Varying an antibody Fv against a Rhizobium recombinase-family protein

An arginine in a loop of the target offers both its backbone and its side chain for hydrogen bonding, beside a helical surface of mixed hydrophobic and charged residues. The target is a resolvase/invertase-type recombinase catalytic domain-containing protein from an unclassified Rhizobium, possibly just one domain of it. All structures and binding effects here are inferred by computation, not observed.

Target sequence: MQHRSEDRYIELTTRLRSVEAFCQFLSEGGTVRIAENDGAAFEDVTRVILSRQKREAEGLRKMRRNLFPESPDDDFPPSH

Starting Fv: VH: QVQLLESGAELARPGASVKLSCKASGYTFTRYVLQWVRQRPGQGLEWIGAIDPASGKTRYSQKFKGKATLTADTSSSTASMQLSSLASEDSAVYYCARININSSYWGQGTSVTVSS VL: DIQMTQSPSSLSASLGGKVTITCKANQDVGFNLAWYQHKPGKGPRLLIYYYRLLLSGISSRFSGSGSGRDYSFSISNLEPEDAATYYCLQTLRLPWTFGGGTKLEIK

The two are predicted to dock like this:
């Protein structure tokens, strides 16, 4: 592990939480749209993006656990 | 709803230090990296650094190493930034923010004025 | 560190018009580029992320395009509330870096 492991931990954690928050936003009724070019009609791509983001979150969790196994297991909110 | 409430304006003399605070509410404080950004008068936004409250790990931009020190108190859900060796160039509005790639929440900003 | 060069630094435009703002990175940022709106007394507001993705609640008058090092942001059918300073932000690698900003005035 290089001396700069704290730098990678912050970066991975920020990305994972970004993806998780976005998955939650989209799952709760948020939407995301794109246009093919300037002036084109916007297309709702929420379902496709959510699917990709869920897979991205899984990949980021695995990478983060592998690189930083001593960190708290905080990938999901506590259950009640 | 996510809220970041920053401490009040600071007036300091050159060479002094100040400590700015940012109280988080509306989310699990230890779950998200918190970031600091400044804006000098008439200038754009500058990223200062980030802290992970759960681990206490930090990352700084090169410009602010030695100038800024980030800490977090998980019992009070409060992040802090100490600015040391203040100079007139440090006069700015300082924001704490939860900046994710696809969402962000910002504090209202804390004005720091360095004058003799 | 990745540096972002944003242009123009200011511009003035008429209601109903269209403006385009550009950001150029000193290295490929792989579409990891966001656009923010910042008004005095308020925190910056995220408009577009991943160079062109528009969230619900953000007007379709805002759009983004680009690739590699070169990105553009446009506002069409300008309204009075569009007067603000706009920033790009690269999110490929820490430290994340903002462009220098573009102050938009509506005349």
């Amino acid at each position: 592990m290089q001396h700069r492991s704290e730098d990678r931990y912050i970066e991975l954690t920020t990305r994972l939480r970004s993806v998780e928050a976005f998955c939650q936003f989209l799952s709760e009724g948020g939407t995301v749209r794109i246009a093919e070019n300037d002036g084109a009609a916007f297309e709702d791509v929420t379902r496709v993006i959510l699917s990709r983001q869920k897979r991205e979150a899984e990949g980021l969790r695995k990478m983060r656990r592998n690189l930083f196994p001593e960190s708290p297991d905080d990938d999901f909110p506590p259950s009640h | 709803q996510v809220q970041l409430l920053e401490s009040g304006a600071e007036l300091a003399r050159p060479g002094a230090s100040v400590k700015l605070s940012c109280k988080a509410s509306g989310y699990t404080f230890t779950r998200y990296v918190l970031q600091w950004v400044r804006q000098r008068p008439g200038q754009g936004l500058e990223w200062i650094g980030a802290i992970d409250p759960a681990s206490g790990k930090t990352r700084y931009s090169q410009k602010f190493k030695g100038k800024a020190t980030l800490t977090a108190d998980t019992s009070s859900s409060t992040a802090s930034m100490q600015l040391s060796s203040l100079a007139s160039e440090d006069s700015a509005v300082y924001y704490c923010a939860r900046i994710n790639i696809n969402s962000s929440y910002w504090g209202q900003g804390t004005s720091v004025t360095v004058s003799s | 560190d990745i540096q972002m060069t944003q242009s123009p630094s200011s511009l003035s435009a008429s209601l109903g018009g269209k403006v385009t703002i550009t950001c150029k990175a000193n290295q490929d940022v792989g579409f990891n580029l966001a656009w923010y709106q910042h008004k005095p007394g308020k925190g910056p507001r995220l408009l577009i992320y991943y160079y062109r993705l528009l969230l619900s609640g953000i007007s379709s008058r805002f759009s983004g395009s680009g690739s590699g090092r070169d990105y553009s942001f446009s506002i069409s059918n300008l309204e009075p509330e569009d007067a603000a300073t706009y920033y790009c932000l690269q999110t490929l690698r820490l430290p994340w870096t903002f462009g220098g900003g573009t102050k938009l005035e509506i005349k």

Numbering is sequential along each chain. Binder residues carry VH or VL, and unprefixed residues belong to the target.

At the start, VL Leu54 pairs its backbone with that arginine, Arg33, and VL Ser56 does likewise with Thr31. The VH loops and VL CDR3 lie along the helix from Glu6 to Phe22. Each variant is compared with the parent sequence, meaning the best design so far.

Here alanine in place of VH Ser55 keeps predicted binding about steady. The serine only grazes Tyr9, whereas alanine rests against it, and VH Asp52 gains a hydrogen bond to the same tyrosine. A methyl group suits an aromatic neighbor, but the closer fit brings no clear gain, and the parent sequence stays.

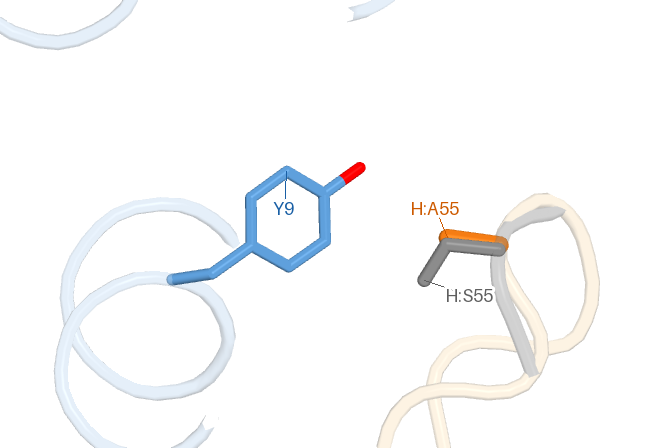
Alanine in place of VH Ser55 beside Tyr9, with the old side chain gray, the new one orange and the target blue. In every panel, a dashed line is a polar contact in that particular model; the text goes by what most predictions agree on, which may be fewer bonds.

Incorporating valine in place of VL Leu92 is predicted to leave affinity much as it is. The leucine's backbone hydrogen bond to Arg15 disappears, and valine merely brushes Glu11, while VH Arg31 gains contact with Pro77. The lost bond appears dispensable. The mutation is not kept.

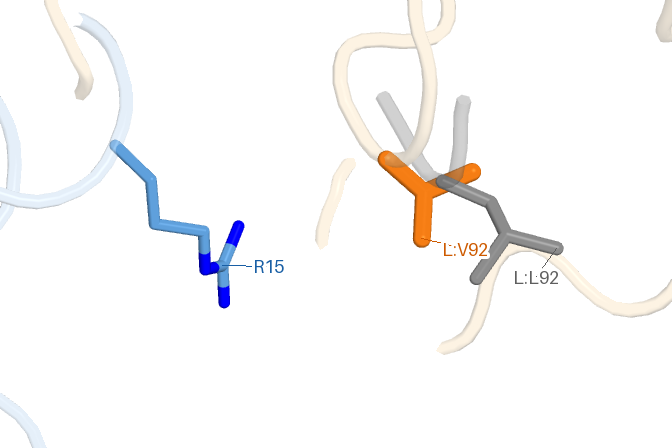
Valine in place of VL Leu92, with Arg15.

When you put asparagine in place of VH Asp52, aspartate in place of VL Leu53 and tyrosine in place of VL Leu92, predicted affinity falls sharply. The variant cannot be placed reliably on the target, so its contacts are unknown. VL Leu53 normally lies against Val32 and Ile34, where a carboxylate would be poorly accommodated. That is a plausible cause, though the other mutations may contribute. The parent sequence stands.

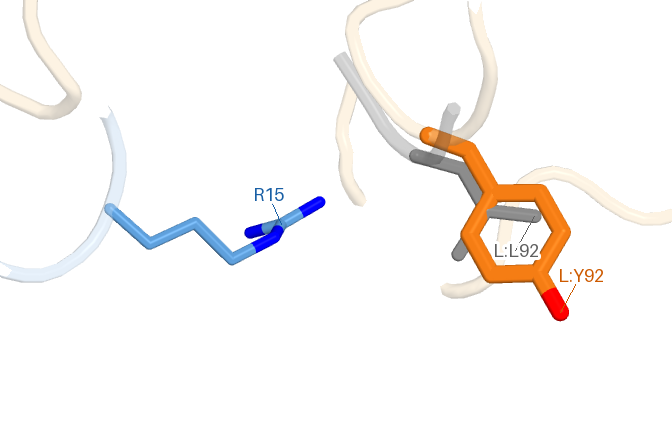
Tyrosine in place of VL Leu92 near Arg15, with the variant laid onto the parent's pose.

Here tryptophan in place of VH Arg31, aspartate in place of VH Ser55 and lysine in place of VL Leu53 lower predicted binding greatly. Again no trustworthy binding mode emerges. Tryptophan cannot reproduce the arginine's salt bridge to Glu20, aspartate brings charge beside Tyr9, and lysine brings it to Val32 and Ile34. Both collapses involve charging VL position 53, which is suggestive but does not isolate it. The variant is dropped.

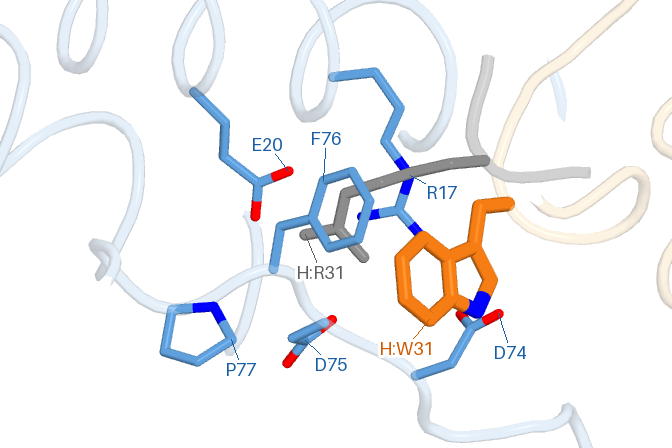
Tryptophan in place of VH Arg31, with Arg17, Glu20 and Phe76 among the residues drawn.

Incorporating alanine in place of VH Ser55, histidine in place of VH Arg59 and glutamine in place of VL Tyr49 is expected to boost affinity. Histidine trades the salt bridge to Asp7 for a hydrogen bond, and glutamine largely withdraws from Phe22, which VL Leu53 now reaches. Alanine again meets Tyr9, and VL Asn32 gains a hydrogen bond to Arg15. Since alanine alone changes little, the gain probably needs at least one of the other mutations. This becomes the parent sequence.

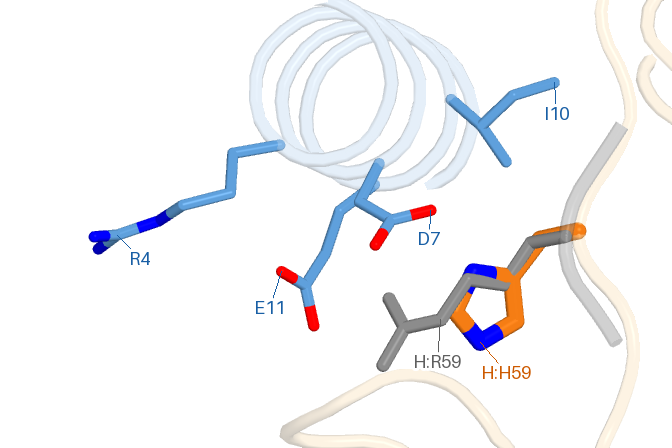
Histidine in place of VH Arg59, with Arg4, Asp7, Ile10 and Glu11.

When you put glutamine in place of VH Arg31, phenylalanine in place of VH Ala55 and phenylalanine in place of VL Leu54, modelled affinity falls. Glutamine keeps the backbone bond to Arg17 and removes a close pairing of positive charges. VH Phe55 extends from Tyr9 to Glu70, Ser71 and Pro72, while VL Phe54 preserves the leucine's contacts with Arg33 and Phe42. These seemingly favorable contacts do not explain the loss. None of the mutations is retained.

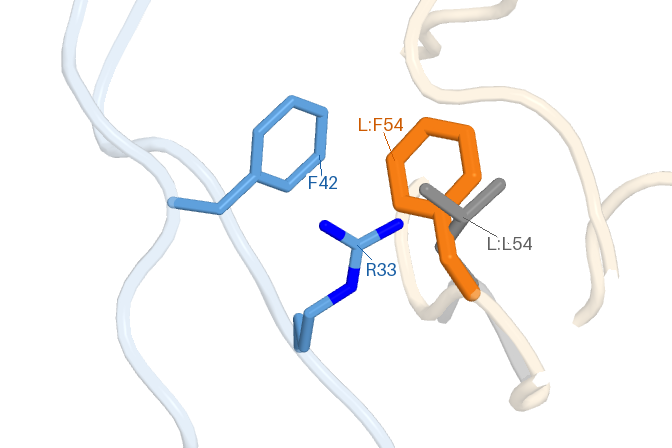
Phenylalanine in place of VL Leu54, with Arg33 and Phe42.

Here serine in place of VH Ala55, alanine in place of VH Thr58 and phenylalanine in place of VH Asn102 keep computed binding roughly level. Serine shifts from Tyr9 toward Pro72, and the VH Asp52 bond to Tyr9 goes. VH position 58 remains peripheral. Phenylalanine adds Ala21 to the asparagine's contacts with Phe22 and Phe25, a reasonable hydrophobic match whose benefit may be small or offset. The parent sequence is unchanged.

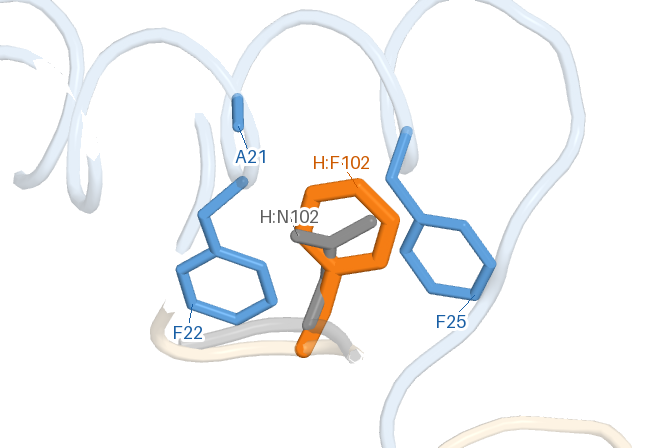
Phenylalanine in place of VH Asn102, with Ala21, Phe22 and Phe25.

Incorporating phenylalanine in place of VH Tyr32 and proline in place of VH Asn100 is predicted to raise affinity. Without its hydroxyl, the ring moves its contact from Arg17 to Ala21. Proline only skims Ser18, where asparagine lay against Ser18 and Ala21. Meanwhile VH Ile101 reaches Ala21, VH His59 moves toward Ile10 and VL Tyr50 meets Phe22. Proline may stiffen CDR3 in a useful shape, but its share cannot be separated from the phenylalanine's. Both mutations are carried forward.

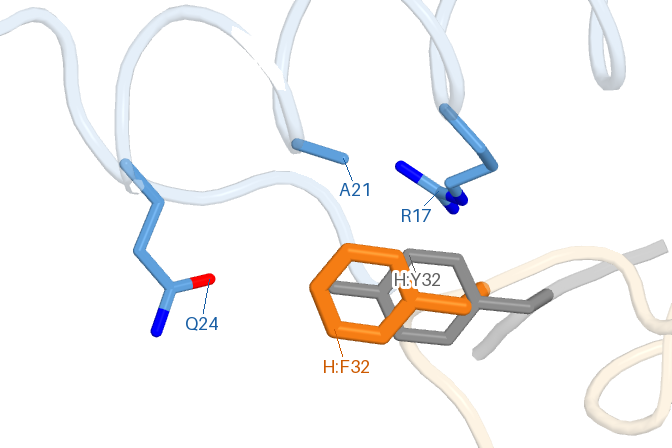
Phenylalanine in place of VH Tyr32, with Arg17, Ala21 and Gln24.

When you put valine in place of VL Leu53 and glutamate in place of VL Leu92, predicted affinity drops. Leucine spans Phe22, Val32 and Ile49, whereas the shorter valine reaches only Val32 and Ile34. Glutamate forms a salt bridge and a backbone hydrogen bond with Arg15. Thinner hydrophobic contact or the cost of desolvating the new charge could outweigh those bonds. The variant is set aside.

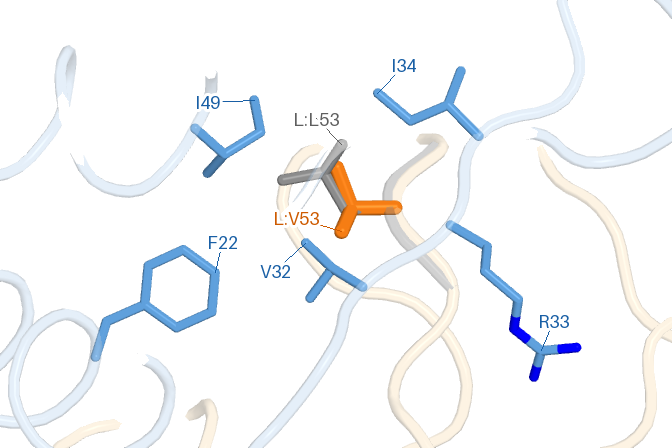
Valine in place of VL Leu53, with Phe22, Val32, Arg33, Ile34 and Ile49.

Here valine in place of VL Leu94 leaves modelled binding about the same. Valine gives up contact with Ile10 and Thr14 but keeps the backbone hydrogen bond to Glu11, which needs no particular side chain. That bond, along with new contacts from VH Asn102 and VL Leu55 to Phe22, may explain the tolerance. Leucine stays.

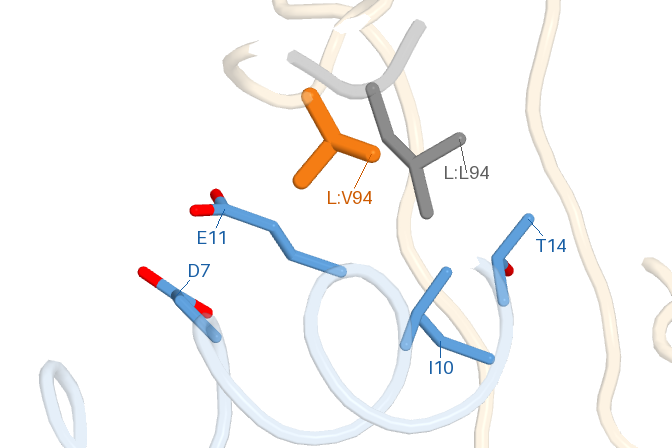
Valine in place of VL Leu94, with Asp7, Ile10, Glu11 and Thr14.

Incorporating aspartate in place of VL Asn32 and alanine in place of VL Leu53 is not expected to alter affinity appreciably. Aspartate turns a hydrogen bond with Arg15 into a salt bridge, while alanine loses nearly all the leucine's hydrophobic contact. The effects may cancel. Alternatively, side-chain size at VL position 53 matters little, which cautions against blaming the earlier loss on valine. Neither mutation is adopted.

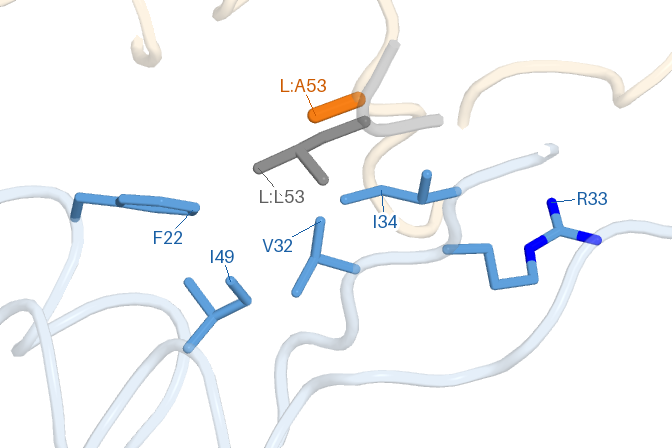
Alanine in place of VL Leu53, with Phe22, Val32, Arg33, Ile34 and Ile49.

When you put tyrosine in place of VH Arg31, lysine in place of VH Ala54 and threonine in place of VL Arg52, computed affinity declines. Tyrosine hydrogen bonds to Arg17 and Glu20 and spreads over Asp74, Phe76, Pro77 and Pro78, and lysine leans on Pro72. Threonine keeps Ile34 but loses the arginine's bond to the Ala35 backbone. VH contacts with Thr14, Ala21 and Pro72 change hands, so reaching for the target's tail may disturb the fit along the helix. The parent sequence remains.

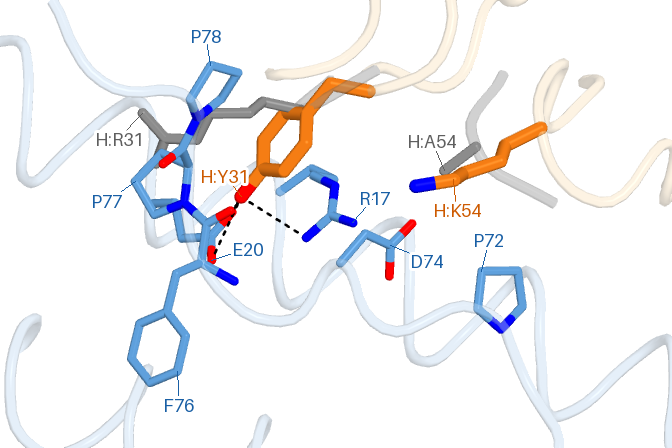
Tyrosine in place of VH Arg31 and lysine in place of VH Ala54, with Arg17, Glu20, Pro72 and Phe76 among the residues drawn.

Here lysine in place of VL Leu92 has little effect on predicted binding. Both side chains have only glancing contact with Glu11 and Arg15. The position seems exposed enough for a flexible positive side chain to avoid the arginine. Lysine is not carried forward.

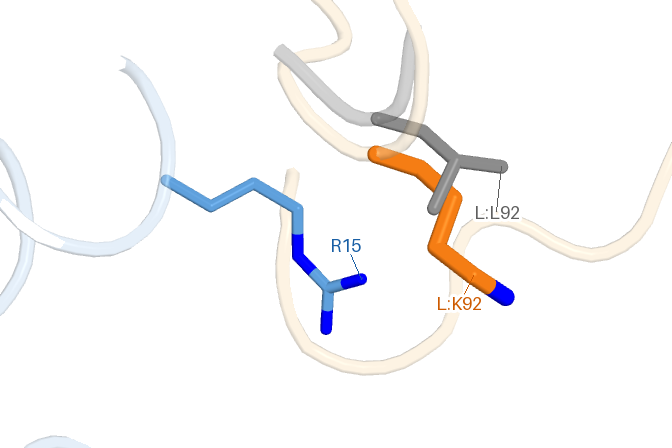
Lysine in place of VL Leu92, with Arg15.

Incorporating histidine in place of VH Phe32 is predicted to boost affinity. Phenylalanine sits against Ala21, whereas histidine lies loosely near Arg17 and Gln24, and VH Ile101 also loses Ala21. This single mutation earns the credit, although the contacts do not show why. A smaller, more polar ring may suit this partly exposed edge. The variant becomes the parent sequence.

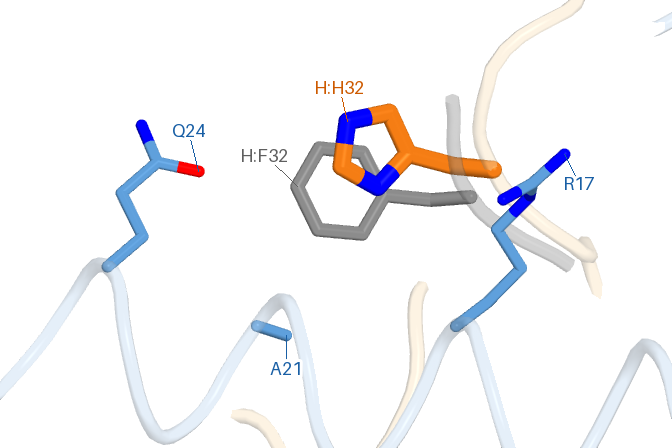
Histidine in place of VH Phe32, with Arg17, Ala21 and Gln24.

When you put glutamate in place of VH His32, isoleucine in place of VH Thr58 and tyrosine in place of VL Leu55, predicted affinity falls. Glutamate forms no salt bridge with nearby Arg17, and isoleucine stays as marginal to Ile10 as threonine. Tyrosine extends from Phe25 to Phe22 and Val32 and adds a backbone bond to Arg33. However, VL Gln49 loses Phe22 and VL Tyr50 loses close contact with Gln53, so the larger ring may crowd its neighbors. Losing histidine could also matter. The variant is discarded.

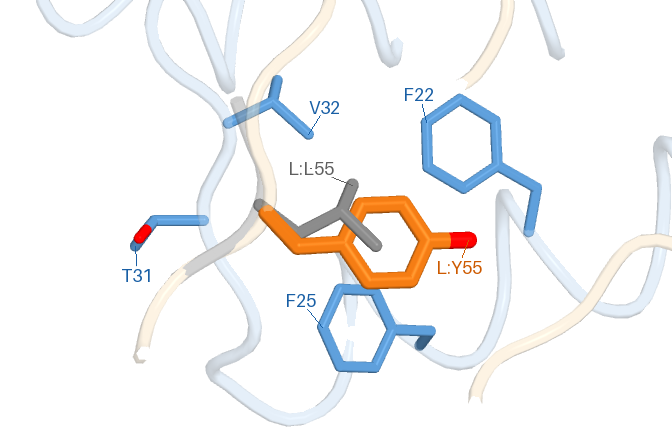
Tyrosine in place of VL Leu55, with Phe22, Phe25, Thr31 and Val32.

Here serine in place of VH Asp52 and leucine in place of VH Pro100 lower modelled binding. Serine touches Tyr9 but loses the aspartate's hydrogen bond to it and the contact with Thr13. Leucine shifts from proline's seat on Ser18 and Ala21 toward Arg17, and probably loosens the loop. VL Tyr50 loses its bond to Gln53, and a regained salt bridge between VH Arg31 and Glu20 does not compensate. Neither mutation is kept.

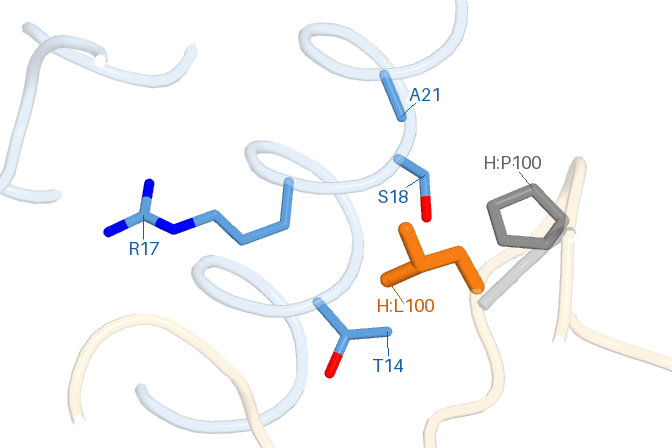
Leucine in place of VH Pro100, with Thr14, Arg17, Ser18 and Ala21.

The best design overall carries VH His32, Ala55, His59 and Pro100 together with VL Gln49. It is predicted to bind far better than the starting Fv, with a confidently modelled interface.

Final Fv: VH: QVQLLESGAELARPGASVKLSCKASGYTFTRHVLQWVRQRPGQGLEWIGAIDPAAGKTHYSQKFKGKATLTADTSSSTASMQLSSLASEDSAVYYCARIPINSSYWGQGTSVTVSS VL: DIQMTQSPSSLSASLGGKVTITCKANQDVGFNLAWYQHKPGKGPRLLIQYYRLLLSGISSRFSGSGSGRDYSFSISNLEPEDAATYYCLQTLRLPWTFGGGTKLEIK

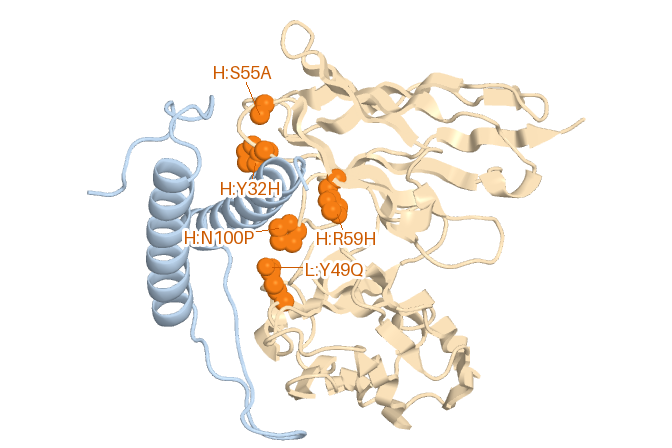
The final complex, with the target pale blue, the binder pale orange and side chains that differ from the start as orange spheres.

The predictions favor a binder that holds both the target's loop and its helix. On the loop, VL Leu54 and Ser56 pair backbones with Arg33 and Thr31, while an uncharged residue at VL position 53, preferably leucine, faces Val32, Ile34 and Ile49. VL Tyr50 and Leu55 cover Phe22 and Phe25. Along the helix, the favored set is VH Asp52 bonding to Tyr9, a small residue at VH position 55, VH His59 by Ile10, VH Pro100 over Ser18 and Ala21, and the VL Leu94 backbone bonding to Glu11. Histidine at VH position 32 has the clearest individual support, while VL positions 92 and 94 tolerate some change.

Charge at VL position 53, replacement of VH Arg31, and large aromatics at VH position 55 or VL positions 54 and 55 all accompany predicted losses, though only in combination with other mutations. Added salt bridges and broader contact are unreliable guides on this target, where the predictions favor compact side chains that preserve the existing fit.